The target is an Hpt domain-containing protein from Opitutaceae.

Target sequence: MPDSIPIIDSSAVENLRALGDNDGGAFLREILGIYFADMPARLRELRERLAEGDQSGFTRAAHTIKGSSANVGAARVRAMAEEIEVRSRTSPIKELAGEVERLADLFDEARRELSGEMGEGKS

Starting binder sequence: PSEEELKKLEVKKIISEMLKDLRALAASKKDNKSKKKYLDEVLKRYSSEDPKVKISKKLIEKLKNQEKVTFKKIKNVILFVQKVEREV

Folding the sequences together gives this model.
């Protein structure tokens, strides 16, 4: 399902890269660094709300992950976070444990892809 | 209102004010040096530990440090910060 969505929204990344003005990706890495530094806490929060059965807190945590991921072009992470948010409004959140762990895996995938993009000046 | 909800309102307010500042700059007739001075003042105006404010400030800081602060570059930053605001 998220696999039909690109891992990275290329237009979002290129907009950030253009703002860097030939700095070798330094600005892009700085912005993504803020996102990568924040996301483990957001995922931990999501897992905690799940363990507590806190439906509204879980929905809010998923919304936050969706927004942060959209801002930096982590498109597959955004799409999974949106699915989690939407389903959390109509289904018991305990049914979403697998999706939460897949979200964490997708974040790791996005981090690897974005790191490769920043180092890809040779091709 | 929860502490978390109050923090989100504060963050959204900050980003909304940054957008107003950027739109005013885009509409202005300031020369390049004056545009950079204006952006420096915008950066001093807001402070927050929230990642969305930090990202927005980094965008503004990068804009200020360009050789030329063009309308196209200001518009691109506005578009990005608009997306940040909507996701708060």
């Amino acid at each position: 399902m998220p696999d039909s969505i690109p891992i990275i929204d290329s237009s979002a990344v290129e907009n950030l890269r253009a703002l860097g003005d030939n700095d070798g990706g330094a600005f892009l890495r700085e912005i993504l660094g803020i996102y990568f530094a924040d996301m483990p806490a957001r995922l931990r929060e999501l897992r905690e709300r799940l363990a507590e059965g806190d439906q509204s807190g879980f929905t809010r945590a998923a919304h936050t992950i969706k927004g942060s991921s959209a801002n930096v072009g982590a498109a597959r992470v955004r799409a999974m976070a949106e699915e989690i948010e939407v389903r959390s409004r109509t289904s018991p959140i305990k049914e979403l444990a697998g999706e939460v762990e897949r979200l964490a895996d997708l974040f790791d995938e996005a981090r690897r892809e974005l790191s490769g993009e920043m180092g890809e000046g040779k091709s | 209102p929860s502490e978390e909800e109050l923090k989100k309102l504060e963050v959204k307010k900050i980003i909304s004010e940054m957008l107003k500042d950027l739109r005013a700059l885009a509409a202005s007739k300031k020369d390049n040096k004056s545009k950079k001075k204006y952006l420096d003042e915008v950066l001093k105006r807001y402070s927050s530990e929230d990642p969305k404010v930090k990202i927005s400030k980094k965008l503004i800081e990068k804009l200020k440090n360009q050789e030329k602060v063009t309308f196209k570059k200001i518009k691109n930053v506005i578009l990005f910060v608009q997306k940040v605001e909507r996701e708060v």

All structures and binding outcomes described here are computed predictions, not measurements.

## Mutant 1: E4S and I55L

Introducing E4S and I55L into the binder lowers its predicted affinity for the target. The swaps remove Glu4, in the binder's first helix, from near the target's like-charged Glu45, and reshape Ile55, in its third helix, which rests against the target's Ile31 and Ile34. The mutant cannot be placed confidently, and neither swap can be singled out.

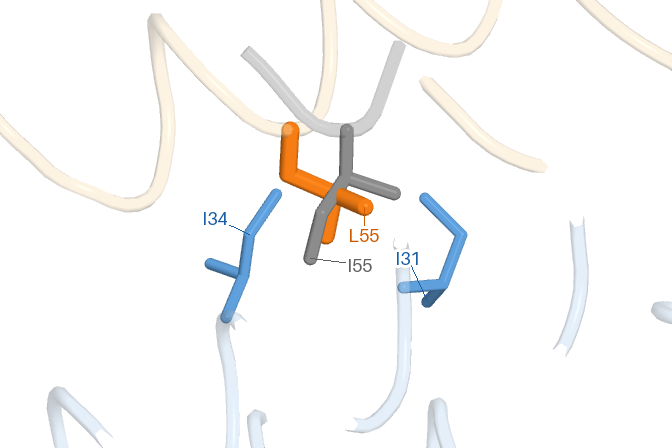
I55L beside the target's Ile31 and Ile34, with the old side chain gray, the new one orange and target residues blue. Each close-up shows one of several predicted models, with close polar atoms joined by dashes; a bond that most other predictions lack is treated as absent in the text.

## Mutant 2: E87D

Where E87D is made, the binder's computed affinity slips. Glu87, in its fourth helix, lies against the target's Gly67. Aspartate keeps the charge but may be too short to reach, and no reliable binding arrangement emerges.

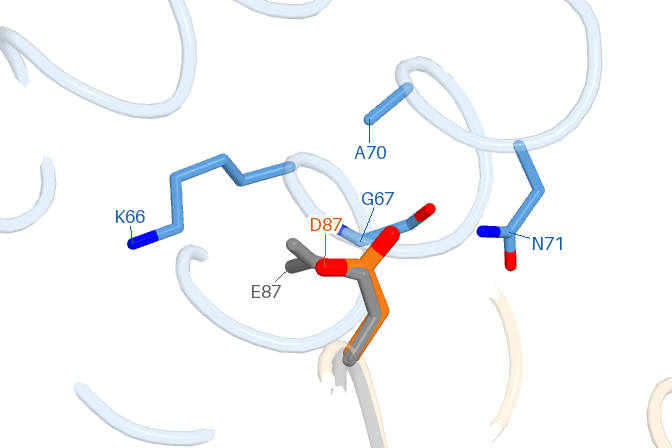
E87D overlaid on the earlier pose, near the target's Gly67 and Asn71.

## Mutant 3: K8R and E87Q

The K8R/E87Q form is predicted to grip the target more tightly and becomes the incumbent, the best design so far. Binder Lys8 only grazes the target's His63, and Arg8 finds no steady partner. Gln87 keeps the contact with target Gly67 and adds a hydrogen bond to Asn71, while binder Lys62 settles against target Asp23. The new amide plausibly helps, though the swaps are not separated.

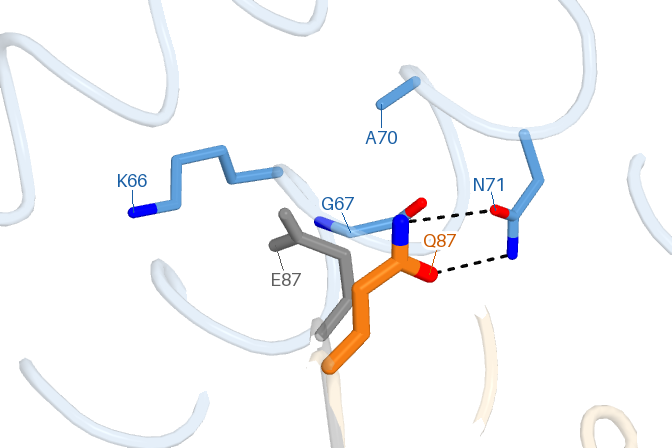
E87Q with the target's Gly67, Ala70 and Asn71.

## Mutant 4: L59F and V84D

The modelled interaction between the target and the L59F/V84D variant suffers badly. The incumbent's Leu59, in the third helix, nestles against target Leu19 and Phe27, while its Val84 just brushes Asn71. A bulky ring or a new charge could each explain why the mutant's position becomes uncertain.

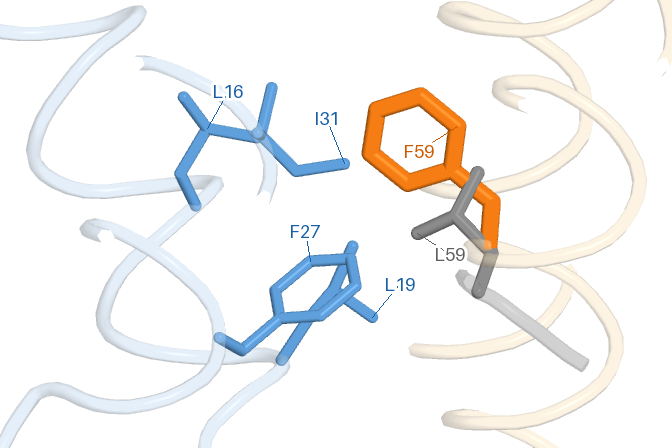
L59F among the target's Leu16, Leu19, Phe27 and Ile31.

## Mutant 5: L59P

Introducing L59P sharply lowers predicted affinity, leaving no dependable model of the complex. Proline removes the leucine that meets the target's Leu19 and Phe27 and cannot donate a backbone hydrogen bond, so both packing and the binder's helix probably suffer.

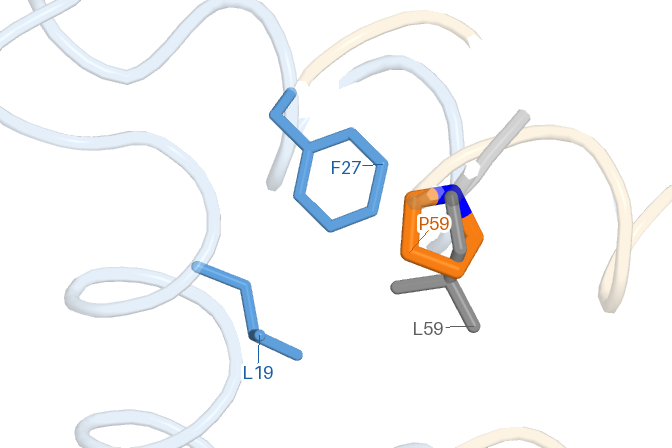
L59P overlaid on the earlier pose, by the target's Leu19 and Phe27.

## Mutant 6: F80T

Where F80T is made, expected affinity falls steeply. Phe80, in the binder's fourth helix, covers the target's Leu16 and Leu19. Small, polar threonine likely leaves this greasy patch exposed, and the mutant finds no convincing fit.

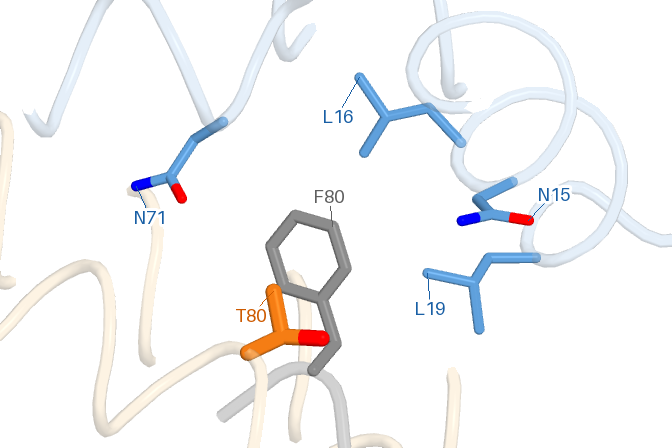
F80T facing the target's Leu16 and Leu19.

## Mutant 7: E4P and F80S

The E4P/F80S form is predicted to grip far less tightly, with no trustworthy placement. Proline removes the binder's charge near target Glu45, and serine takes the ring away from target Leu16 and Leu19. Given mutant 6, losing the ring may be explanation enough.

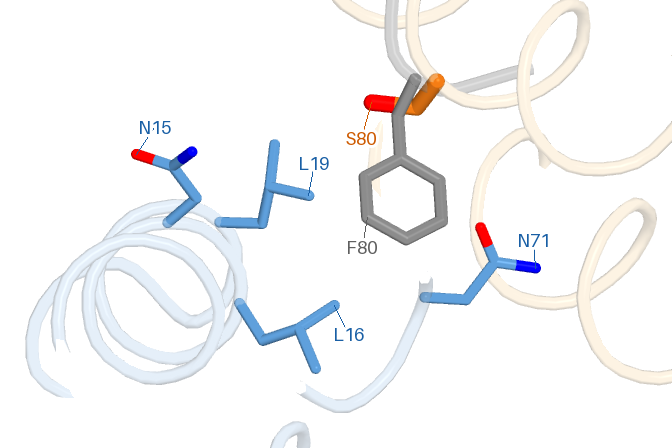
F80S near the target's Leu16, Leu19 and Asn71.

## Mutant 8: Q66K and V84H

The computed interaction with the Q66K/V84H variant suffers greatly. The incumbent's Gln66 sits in a loop against target Asp21, and its Val84 lies lightly by Asn71. Lysine would seem to suit an acidic neighbour, yet the complex is poorly defined, and the old contacts do not say why.

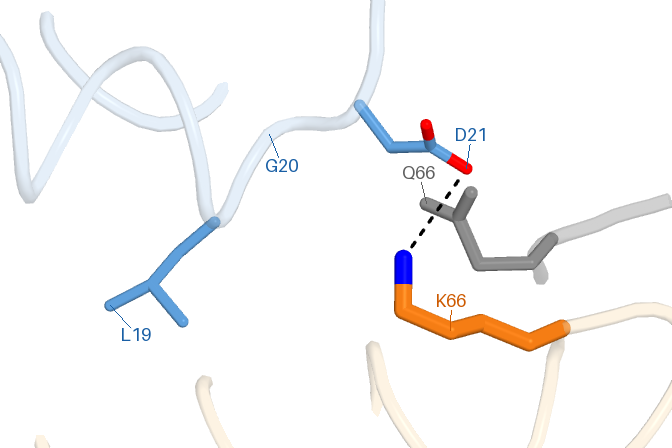
Q66K beside the target's Leu19, Gly20 and Asp21.

## Mutant 9: L59Q and Q66H

Introducing L59Q and Q66H greatly lowers modelled affinity, and no clear binding mode remains. Glutamine replaces the leucine facing target Leu19 and Phe27, while histidine replaces the glutamine by target Asp21. A polar amide is probably a poor match for that hydrophobic pair, but either swap may contribute.

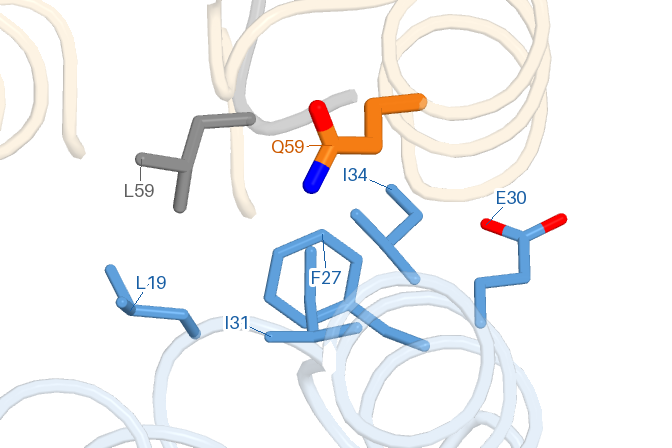
L59Q overlaid on the earlier pose, near the target's Leu19, Phe27 and Ile31.

## Mutant 10: P51D

Where P51D is made, predicted affinity plunges. Pro51, in the binder's third helix, rests on the target's Asp38. The mutant cannot be positioned reliably, plausibly because the swap brings two negative charges together.

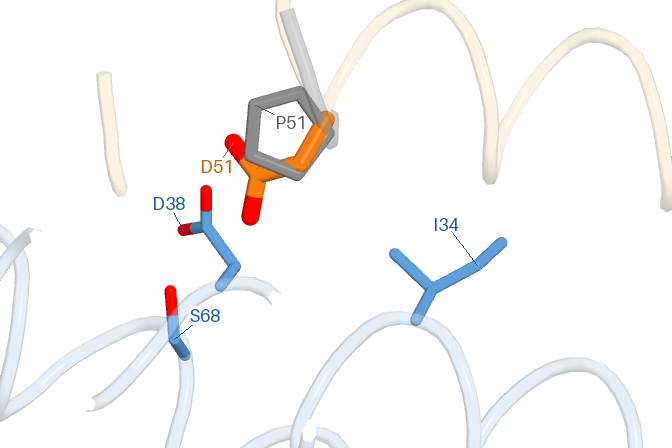
P51D with the target's Ile34, Asp38 and Ser68.

## Mutant 11: Q66R

The Q66R form is expected to grip far less tightly, and its placement is uncertain. This swap alone replaces the binder's Gln66 next to target Asp21. Opposite charges evidently do not guarantee a gain, and the contacts leave the loss unexplained.

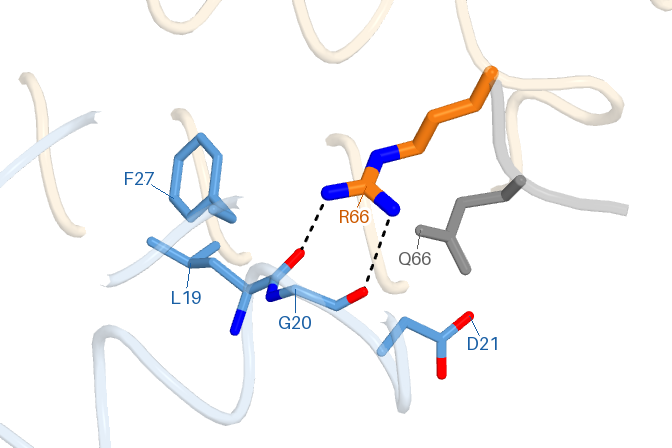
Q66R near the target's Gly20, Asp21 and Phe27.

## Mutant 12: E4I and K62S

The predicted interaction with the E4I/K62S variant suffers. Binder Ile4 sheds the charge near target Glu45 and only skims Arg60. In the incumbent's third helix, Lys62 lies against target Gly20, Asp23 and Phe27, hydrogen-bonding to the Gly20 backbone and forming a salt bridge with Asp23.

Of these, Ser62 keeps only the Phe27 contact. Both it and binder Gln66 now hydrogen-bond to the target's Leu19 backbone, which apparently does not replace the lysine's reach and charge.

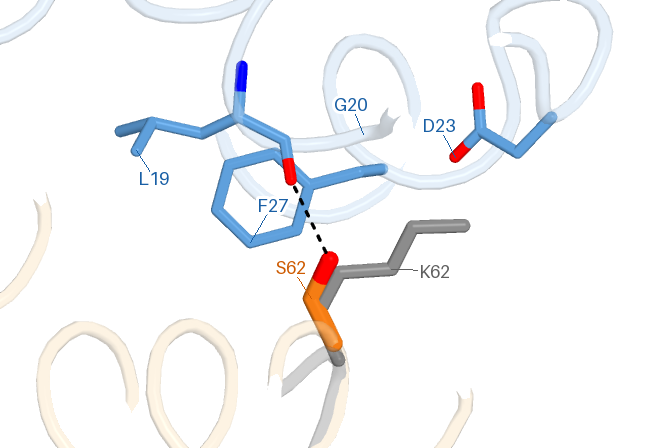
K62S among the target's Leu19, Gly20, Asp23 and Phe27.

## Mutant 13: E4L and N76E

Introducing E4L and N76E keeps predicted affinity about the same, so the incumbent stays. Binder Leu4 removes the like-charge pairing with target Glu45 but hardly meets it. Glu76, in the fourth helix, is as marginal to target Leu19 as Asn76 is. Both positions seem peripheral here.

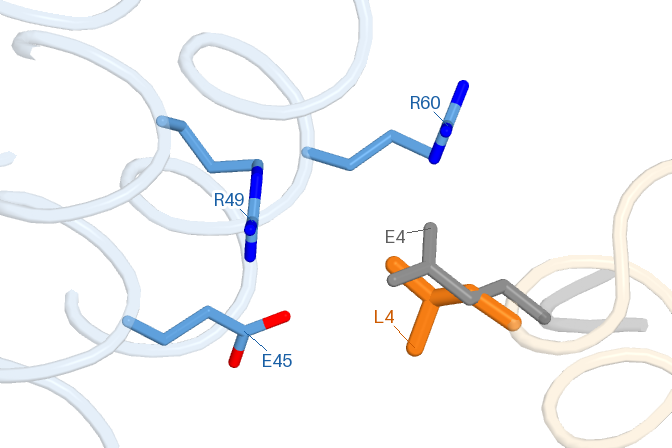
E4L near the target's Glu45, Arg49 and Arg60.

## Mutant 14: L59T and Q87H

Where L59T and Q87H are made, computed affinity drops sharply, and no credible fit is found. Threonine offers target Leu19 and Phe27 less hydrophobic surface than leucine. Histidine replaces the amide that lies on target Gly67 and bonds to Asn71. Either could be costly.

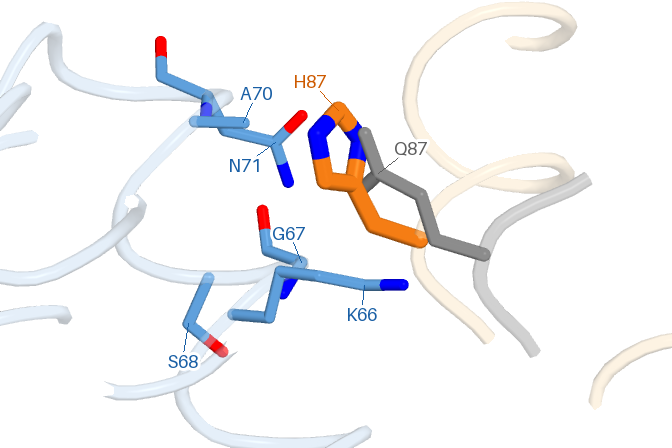
Q87H overlaid on the earlier pose, by the target's Gly67 and Asn71.

## Mutant 15: L59F and K73R

The L59F/K73R form is predicted to grip far less tightly and lacks a well-defined position. Binder Lys73, in the fourth helix, forms a salt bridge with target Asp21, which arginine could in principle keep. Since L59F also appears in mutant 4, crowding against target Leu19 and Phe27 is the likelier cause.

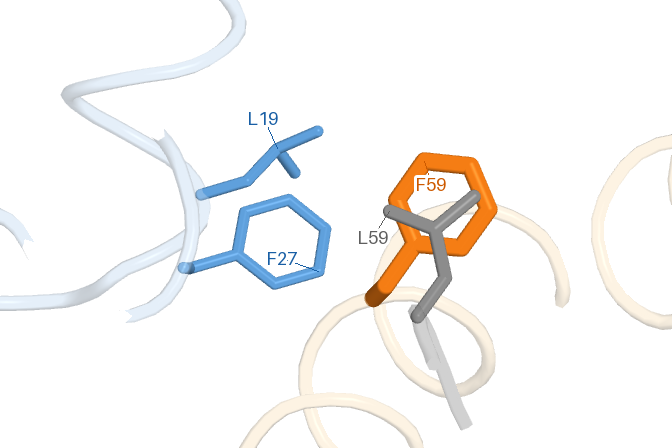
L59F against the target's Leu19 and Phe27.

## Mutant 16: P51I

The modelled interaction with the P51I variant benefits greatly, making it the new incumbent. Binder Ile51 keeps proline's contact with target Asp38 and also reaches Ile34. That target isoleucine gains a contact with binder Lys58 while largely losing Ile55. A larger, uncharged side chain seems to cover this surface without aspartate's repulsion.

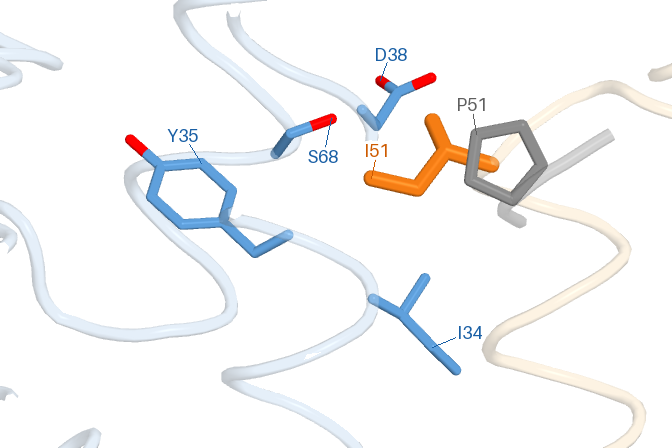
P51I with the target's Ile34, Tyr35 and Asp38.

## Mutant 17: K58R and Q87E

Introducing K58R and Q87E lowers expected affinity. In the third helix, Arg58 keeps lysine's contact with target Ile31, loses Ile34, and adds Phe27 and a salt bridge with Glu30. Binder Glu87 still lies on target Gly67 and bonds to His63 through its backbone, but loses the hydrogen bond to Asn71. Binder Lys62 also packs less against target Asp23. These losses apparently outweigh the new salt bridge.

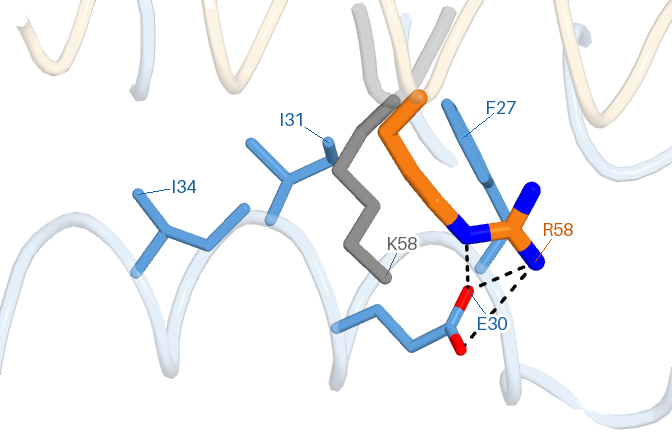
K58R beside the target's Phe27, Glu30, Ile31 and Ile34.

## Mutant 18: I55F and N76E

Where I55F and N76E are made, predicted affinity falls a long way, with no reliable arrangement to inspect. The incumbent's Ile55 only grazes target Ile31 and Ile34, and its Asn76 only brushes Leu19. N76E is tolerated in mutant 13, and these faint contacts do not explain the drop.

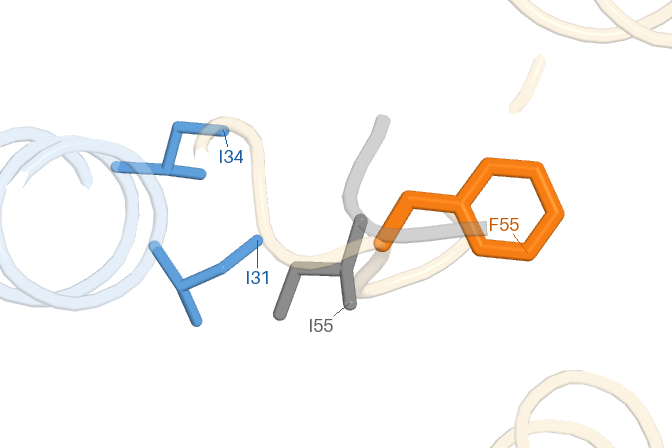
I55F overlaid on the earlier pose, near the target's Ile31 and Ile34.

## Mutant 19: K52Q and I55F

The K52Q/I55F form is predicted to grip more tightly and becomes the incumbent. Binder Lys52 scarcely meets target Thr64, whereas Gln52 hydrogen-bonds to Asn71. Phe55 turns a light contact into broad packing across target Ile31, Ile34, Ser68, Asn71 and Val72.

Binder Ile51 also reaches target Ser68, and Lys58 reaches Phe27, although Lys62 packs less against Asp23 and Glu61 approaches the like-charged Glu30. Set against mutant 18, the result suggests that the ring's value depends on the swap accompanying it.

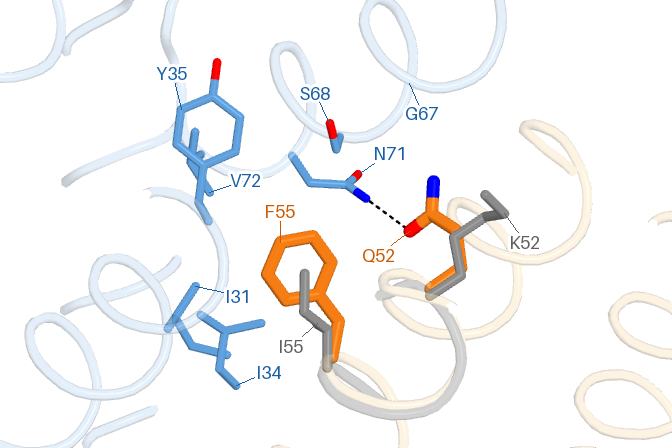
I55F and K52Q with the target's Ile31, Ile34, Ser68, Asn71 and Val72.

## What the predictions favor

Mutant 19 is the best design overall. It carries K8R, P51I, K52Q, I55F and E87Q, has a confidently modelled interface, and is predicted to bind far better than the starting binder.

Final binder sequence: PSEEELKRLEVKKIISEMLKDLRALAASKKDNKSKKKYLDEVLKRYSSEDIQVKFSKKLIEKLKNQEKVTFKKIKNVILFVQKVERQV

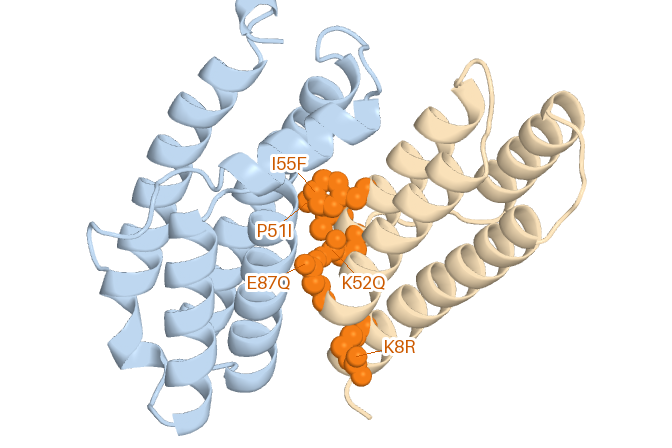
The final complex, with the target pale blue, the binder pale orange and side chains that differ from the start as orange spheres.

The predictions favor hydrophobic side chains on the binder's third and fourth helices. Leu59 meets target Leu19 and Phe27, and Phe80 covers Leu16 and Leu19. Ile51 spans target Ile34, Tyr35, Asp38 and Ser68, while Phe55, when paired with Gln52, extends from Ile31 to Val72.

Around this core, they favor neutral amides at binder positions 52 and 87, both bonding to target Asn71. Lysines at 58, 62 and 73 form salt bridges with target Glu30, Asp23 and Asp21, respectively.

They disfavor aspartate at binder position 51, acidic residues at 87, and small polar residues at 62 or 80. Every mutant that replaces Leu59 or Gln66 also fares much worse, though most carry a second swap. This target appears to want close hydrophobic packing edged by polar groups of the right length, and an opposite charge nearby is not enough on its own.